Redesigning a nanobody against a bacterial RidA family protein

The target is a bacterial RidA family protein, and the sequence used here may be only one domain of it. RidA proteins are best known for clearing reactive enamine and imine intermediates of metabolism.

Target sequence: MAQARQVFDNLRQTLAAAGCSFGDVVKVTLFLTDVSDRSRINSVRQEHFGASRPASTLVEVSALAVPGAKVEVEAIAVMPS

The site combines a helix, a strand and the chain's end. The helix offers L11, Q13, T14, L15 and the small residues A16 to A18. The strand runs from E72 to V78, with acidic E72 and E74 near one end and A75, I76, A77 and V78 beyond. M79, P80 and S81 finish the chain. Most of this surface is apolar, with exposed backbone along the strand edge.

The binder is a nanobody of 124 residues, numbered sequentially here.

Starting binder sequence: QVQLQESGGGLVQAGGSLKLSCTASGLTPGSPIMGWFRQIARKKREFVASIYRLTGRTNYLDSVKGRFIISRDDAKNTLYLQMNSLKPEDTAVYYCAAIEVYGRLIRIGALFYWGQGTQVTVSS

Here is the predicted structure of the unmutated complex.
């Protein structure tokens, strides 16, 4: 699941720009083109989020905008005080 | 509409300095986090430095702390990155970016405004 690790690394970099970590995320949404990848995607998600429990949505879509993309992530985080 | 334009890149010897600029227009008043990312050849784009306009709070990639200084000039809508003690490993295309902020909430993966990039090359 090279694409999944890449997507979560991109998320980590963007969180860092806001001074946030995965522990600051309150909502995550995962878009997959193939829901049979769910368990592999969940394993990568668990690796990054650890004990954090954001509100989580995972859905299958017919396609993603970037050609060849199989997974996309969107997140909402709360900046530390 | 948000527009970001980088400048100030170039060729510099190791140990030297450069100052990058990013002129912004169309930004929503008061809130955006602005920052710099870089694309090192054959590697993924990585976060370098950011500043939250409202509070002035800054964040830096660990490997550039103490060498790079991010700042802004609100009157000119300009973001700066002072890069000191440059190393060949800093060679990259540097991108200015803006991130939407709603109070203390950030939305990641939606809209992330980018400039065209400016090349920085550090020779040994």

Its CDR3 lies along the target strand: R104, I106 and I108 pair backbone to backbone with M79, A77 and A75. The I106 side chain sits among A18, A77 and M79, I108 reaches L11, T14 and L15, and R107 forms a salt bridge with E74. From CDR2, the S50 side chain hydrogen-bonds to the backbone of A17, and Y52 covers M79. Framework residues F37 and F47 lie against the helix.

All structures and binding effects described here are computed predictions; none has been measured.

1. Against the template, which is the starting design, Y52R likely ties on binding. Residue 52 is in CDR2, where the tyrosine ring rests on the target's M79. The arginine keeps that contact, probably through the long apolar part of its side chain, and binder R104 now also touches S81. The template stays as it was.

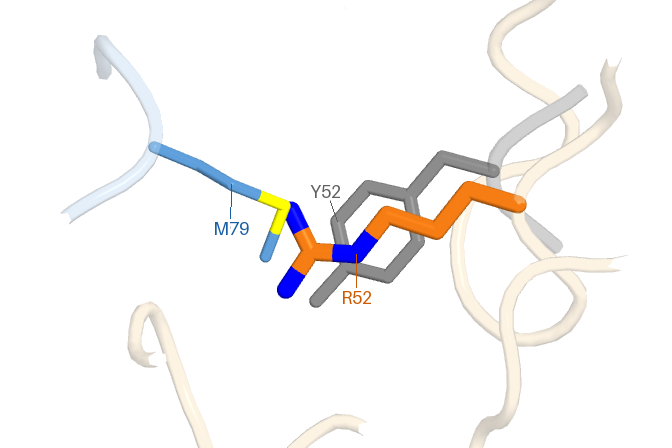
Close-up of Y52R, with the old side chain gray, the new one orange and the target's M79 blue. In every panel, a dashed line is a polar contact in that particular model; only those that persist from model to model count as bonds in the text.

2. The second mutant carries N59G in CDR2 and I99S, I106M and G109A in CDR3, all built on the template. Toward the target, it is predicted to be the weaker binder. I106 is the most buried of the four, held among A18, A77 and M79; the others make only light contacts. The model no longer places the complex with confidence, so new contacts can't be read. I99S does swap an apolar side chain for a polar one near T14 and A17, a possible cost, but the four changes can't be separated. The template is kept.

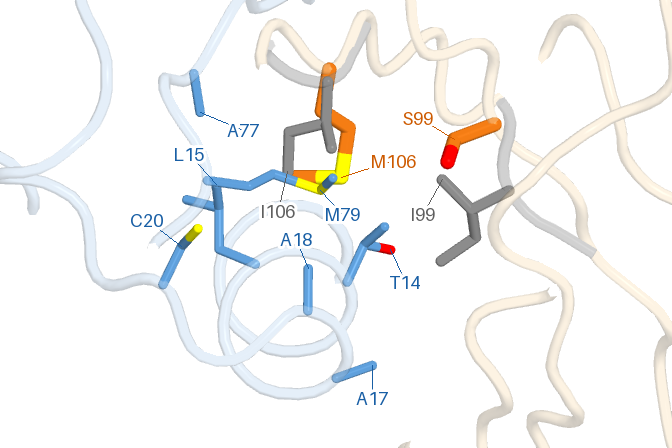
Close-up of I106M and I99S, with target residues T14, L15, A17, A18, C20, A77 and M79.

3. The mutant with Y52H and R57Y in CDR2 and R104Y and L105K in CDR3 will, by prediction, lose affinity for the target. In the template, the R104 side chain hydrogen-bonds to the backbone of M79, and L105 lies on V78. Tyrosine can't reproduce arginine's charge, and L105K brings a charge to an apolar spot; either may contribute. The predicted pose is too uncertain to show which change matters, and the template stands.

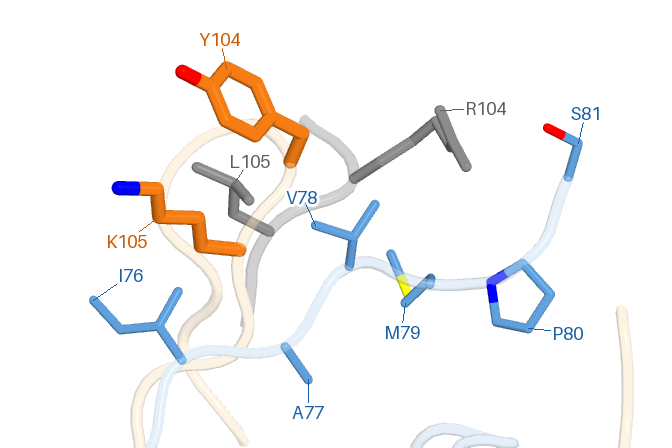
Close-up of L105K and R104Y, laid onto the earlier design's pose, with target residues I76, A77, V78, M79, P80 and S81.

4. Against the template, the combination of S50V in CDR2 with G103Y, I108N and A110R in CDR3 likely loses on binding. S50V removes the hydroxyl that hydrogen-bonds to the backbone of A17, while I108N puts a polar amide where isoleucine meets L11, T14 and L15. Both look unfavorable, but they arrive together with two other changes, and the complex isn't confidently placed. The template is unchanged.

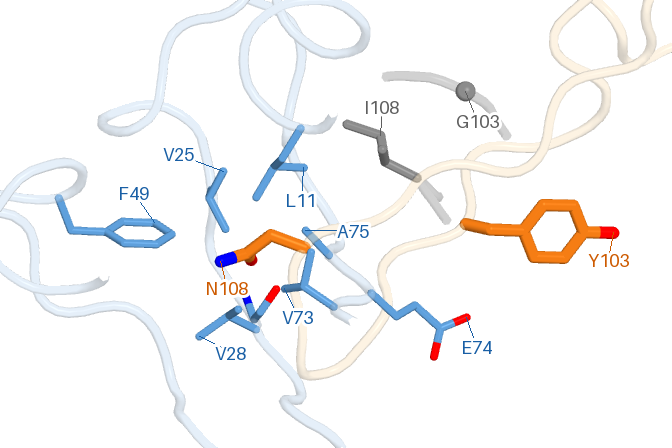
Close-up of I108N and G103Y, laid onto the earlier design's pose, with target residues L11, V25, K27, V28, F49, V73, E74 and A75.

5. The I106L mutant is built from the template. Toward the target, it is predicted to be neither stronger nor weaker. This central CDR3 residue keeps its backbone pairing with A77 and its contacts with A18 and A77, but trades M79 for L15. Nearby, R104 and L105 let go of V78 while I108 gains A75. Leucine is as apolar as isoleucine and similar in size, which probably explains the even result. The template remains.

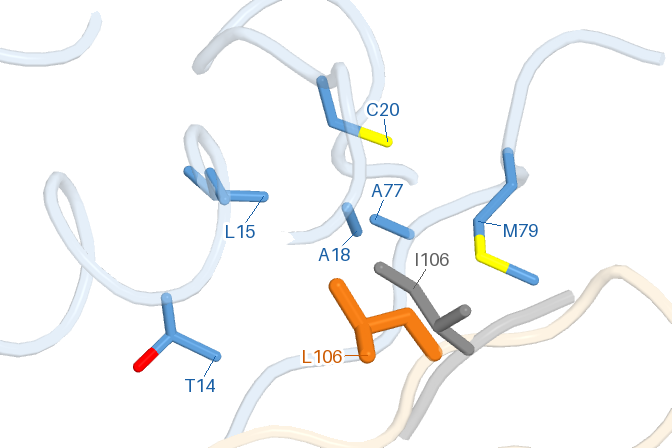
Close-up of I106L, with target residues T14, L15, A18, C20, A77 and M79.

6. The mutant with S50T in CDR2 and L105I and F112Y in CDR3 will, by prediction, keep the affinity of the template. T50 retains the hydroxyl and its hydrogen bond to the A17 backbone, and Y112 still covers T14. I105 loses its firm contact with V78 and only grazes I76 and A77. F37 also gives up Q13, while I108 gains A75. The conserved chemistry at 50 and 112 fits a near-even result, and the template is retained.

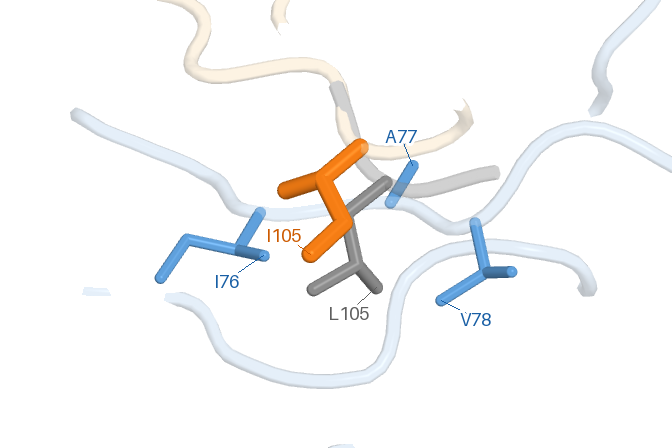
Close-up of L105I, with target residues I76, A77 and V78.

7. Against the template, I33D in CDR1 together with V101N, L105F and I106D in CDR3 likely loses on binding. I33 touches A18, and I106 sits in the apolar patch of A18, A77 and M79. Two aspartates there would have to bury negative charge without an evident partner, a plausible cause of the loss. The pose is unreliable, so the effect of L105F stays hidden. The template carries on.

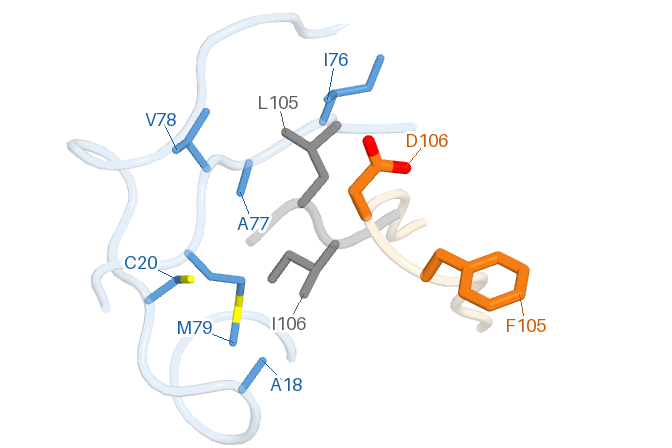
Close-up of I106D and L105F, with target residues A18, C20, I76, A77, V78 and M79.

8. The mutant joining S50D in CDR2 to R104K and I108L in CDR3 is built from the template. Toward the target, it is predicted to be the weaker binder. S50D replaces a small neutral side chain with a charged one against A17, and R104K alters the side chain that bonds to the M79 backbone. I108L is the mildest change, swapping one apolar residue for another beside L11, T14 and L15. No dependable pose says which is to blame, and the template holds.

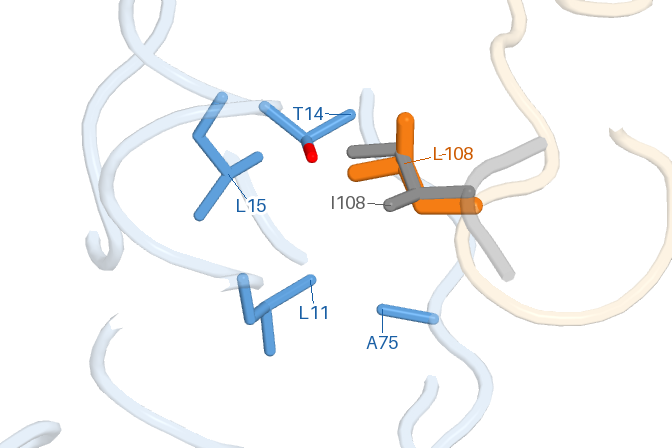
Close-up of I108L, with target residues L11, T14, L15 and A75.

9. The mutant with S50I and N59D in CDR2 and G103R and R107P in CDR3 will, by prediction, lose affinity for the target. S50I removes the hydroxyl that serves the A17 backbone, and R107P removes the positive charge that pairs with E74. Losing these polar partners could well weaken binding, though the four changes are inseparable and the pose is uncertain. The template stays.

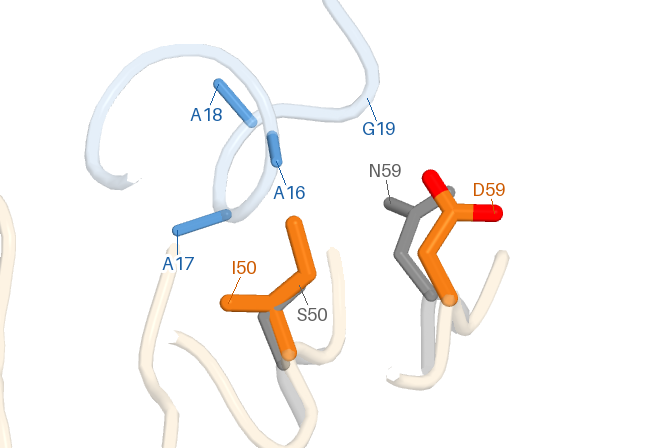
Close-up of N59D and S50I, laid onto the earlier design's pose, with target residues A16, A17, A18 and G19.

10. Against the template, L105W likely ties on binding. In CDR3, L105 touches only V78; the larger tryptophan spreads over V26, I76 and V78. Meanwhile, I106 loses its contact with A18. The wider apolar contact may be offset by that loss next door. The template is still the starting design.

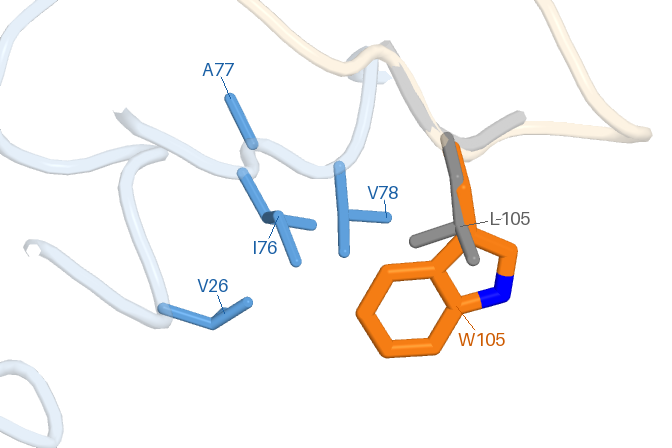
Close-up of L105W, with target residues V26, I76, A77 and V78.

11. The I108L mutant is built from the template. Toward the target, it is predicted to be the stronger binder. L108 keeps every listed contact of the isoleucine: L11, T14, L15 and the backbone pairing with A75. F37 gains T14, while I106 loses A18. Leucine's different shape may suit this apolar pocket slightly better, but the contacts barely explain the gain. As a single change, it also suggests that the loss in mutant 8 came from S50D, R104K or both. I108L joins the template.

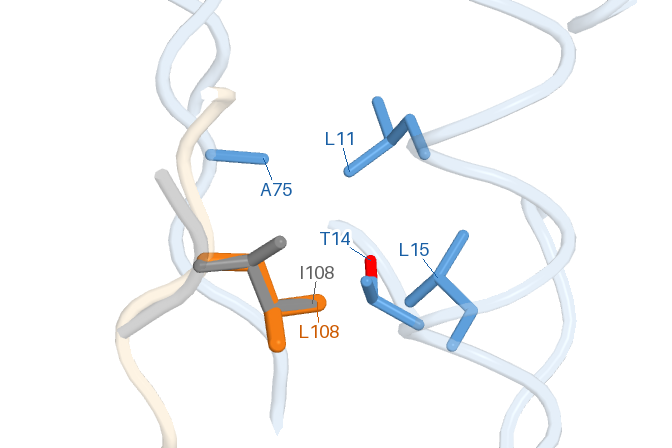
Close-up of I108L, with target residues L11, T14, L15 and A75.

12. The mutant with Y52W in CDR2 and I106V, A110T and L111F in CDR3 will, by prediction, gain affinity for the target. W52 still covers M79, and V106 keeps the A77 pairing while touching A18 again. T110 now hydrogen-bonds to E74, F111 rests on E74, and R57 bonds to the P80 backbone. The added polar contact at E74 is a reasonable contributor, but credit belongs to the set. All four changes enter the template.

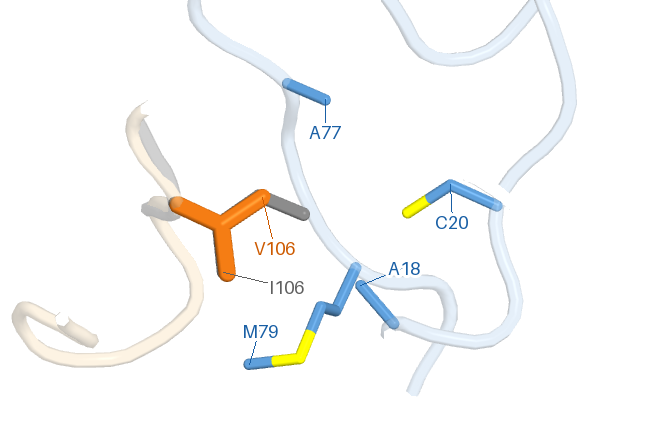
Close-up of I106V, with target residues A18, C20, A77 and M79.

13. Against the template, I99S, V101W, V106F and L108K, all in CDR3, likely lose on binding, and by a wide margin. The template has I99 on A17, V101 on M79, V106 among A18, A77 and M79, and L108 against L11, T14 and L15. L108K would place a positive charge in that last apolar pocket, probably a serious cost, though its share can't be isolated. The pose is not trustworthy, and the template is untouched.

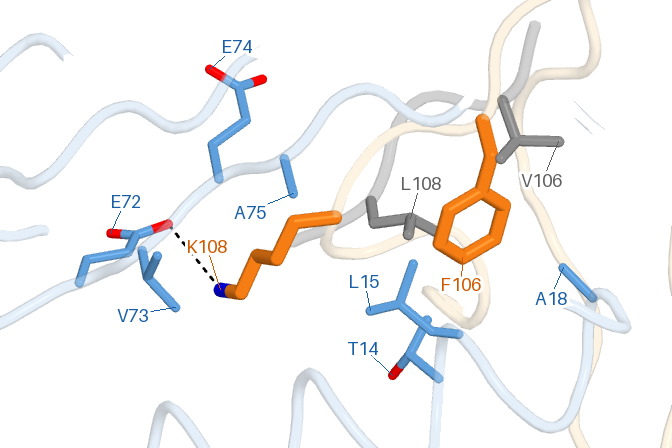
Close-up of V106F and L108K, with target residues T14, L15, A18, E72, V73, E74 and A75.

14. The mutant with N59T in CDR2 and V101E, G109A and F112V in CDR3 is built from the template. Toward the target, it is predicted to be much the weaker binder. V101 rests on M79, F112 on T14, and G109 passes close to V73 and E74. V101E exchanges an apolar contact for a negative charge, which may hurt, but the uncertain pose leaves the four changes tangled. The template persists.

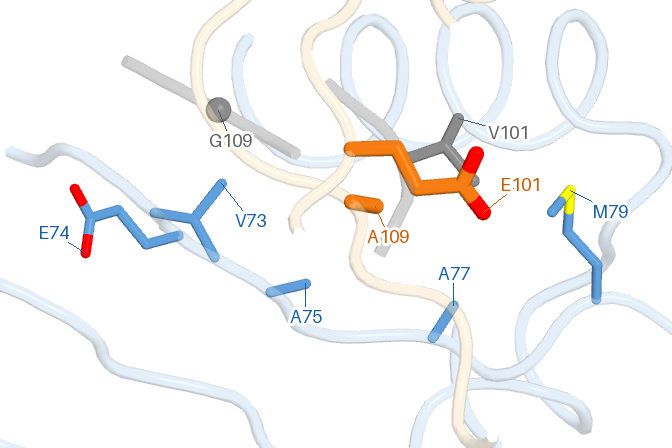
Close-up of G109A and V101E, laid onto the earlier design's pose, with target residues V73, E74, A75, A77 and M79.

15. The mutant with R57K in CDR2 and L105F and F112E in CDR3 will, by prediction, gain a large amount of affinity for the target. K57 loses the hydrogen bond to the P80 backbone, yet F105 reaches I76 as well as V78, and E112 still touches T14. The broader apolar contact of F105 may help, but the three changes share the credit. All are carried forward.

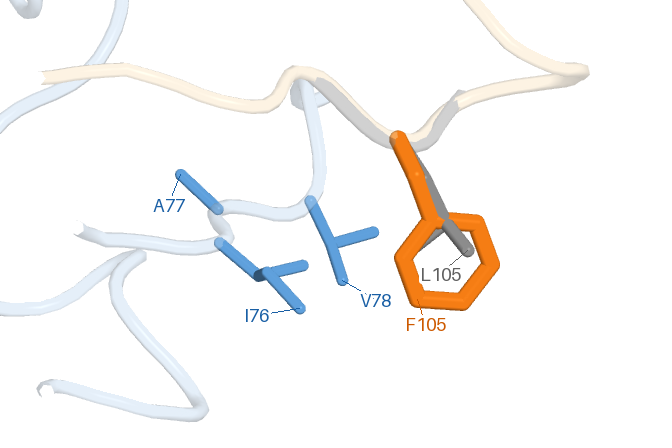
Close-up of L105F, with target residues I76, A77 and V78.

16. Against the template, S31N and P32I in CDR1, R53V in CDR2 and F105V in CDR3 likely win on binding. Residues 31, 32 and 53 touch no target residue before or after. V105 only skims I76, A77 and V78, less than the phenylalanine did, while the unchanged I33 gains M79. The contacts don't account for the improvement. All four changes are adopted.

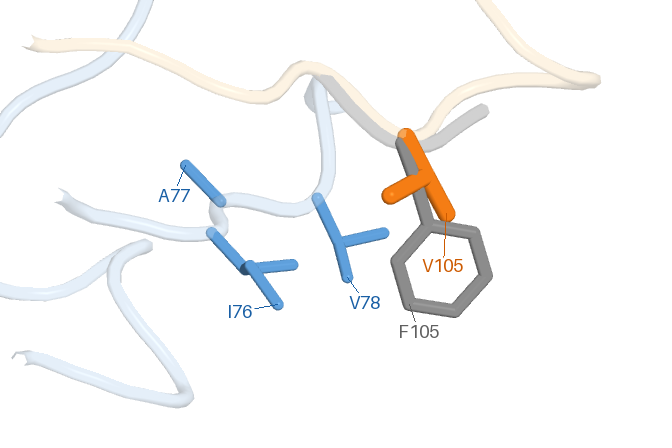
Close-up of F105V, with target residues I76, A77 and V78.

The mutant from paragraph 16 is the best overall, predicted to bind far more strongly than the starting design, with a confident predicted interface.

Final binder sequence: QVQLQESGGGLVQAGGSLKLSCTASGLTPGNIIMGWFRQIARKKREFVASIWVLTGKTNYLDSVKGRFIISRDDAKNTLYLQMNSLKPEDTAVYYCAAIEVYGRVVRLGTFEYWGQGTQVTVSS

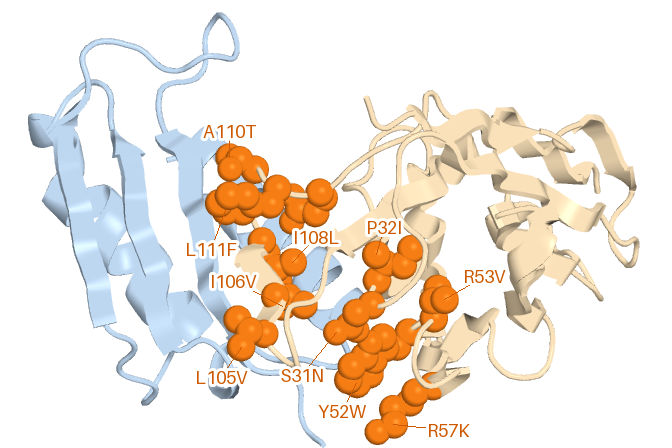
The whole final complex, target pale blue and binder pale orange, with the side chains that differ from the start as orange spheres.

What this target wants from a binder, as far as the predictions favor, is a CDR3 that pairs with the strand edge through residues 104, 106 and 108 and fills the apolar surface beside it. Position 108 favors leucine against L11, T14 and L15; asparagine and lysine appear only in losing sets. Position 106 suits a mid-sized apolar side chain: isoleucine, leucine and valine all serve, while aspartate, methionine and phenylalanine come only with losses.

Position 50 wants a small side chain with a hydroxyl for the A17 backbone, serine or threonine. Position 52 should cover M79, and tryptophan, tyrosine and arginine all do. Keeping R104 for the M79 backbone, R107 near acidic E74 and an apolar V101 on M79 looks prudent, since every replacement tried there fell in a losing group. T110 offers E74 a hydrogen bond within a winning set.

Position 105 is tolerant of apolar side chains, and more contact there is not reliably better. Position 112 accepts phenylalanine, tyrosine or glutamate over T14. The main thing to avoid is charge in the apolar patches around A18, A77 and L15, though those warnings rest on grouped changes and remain tentative.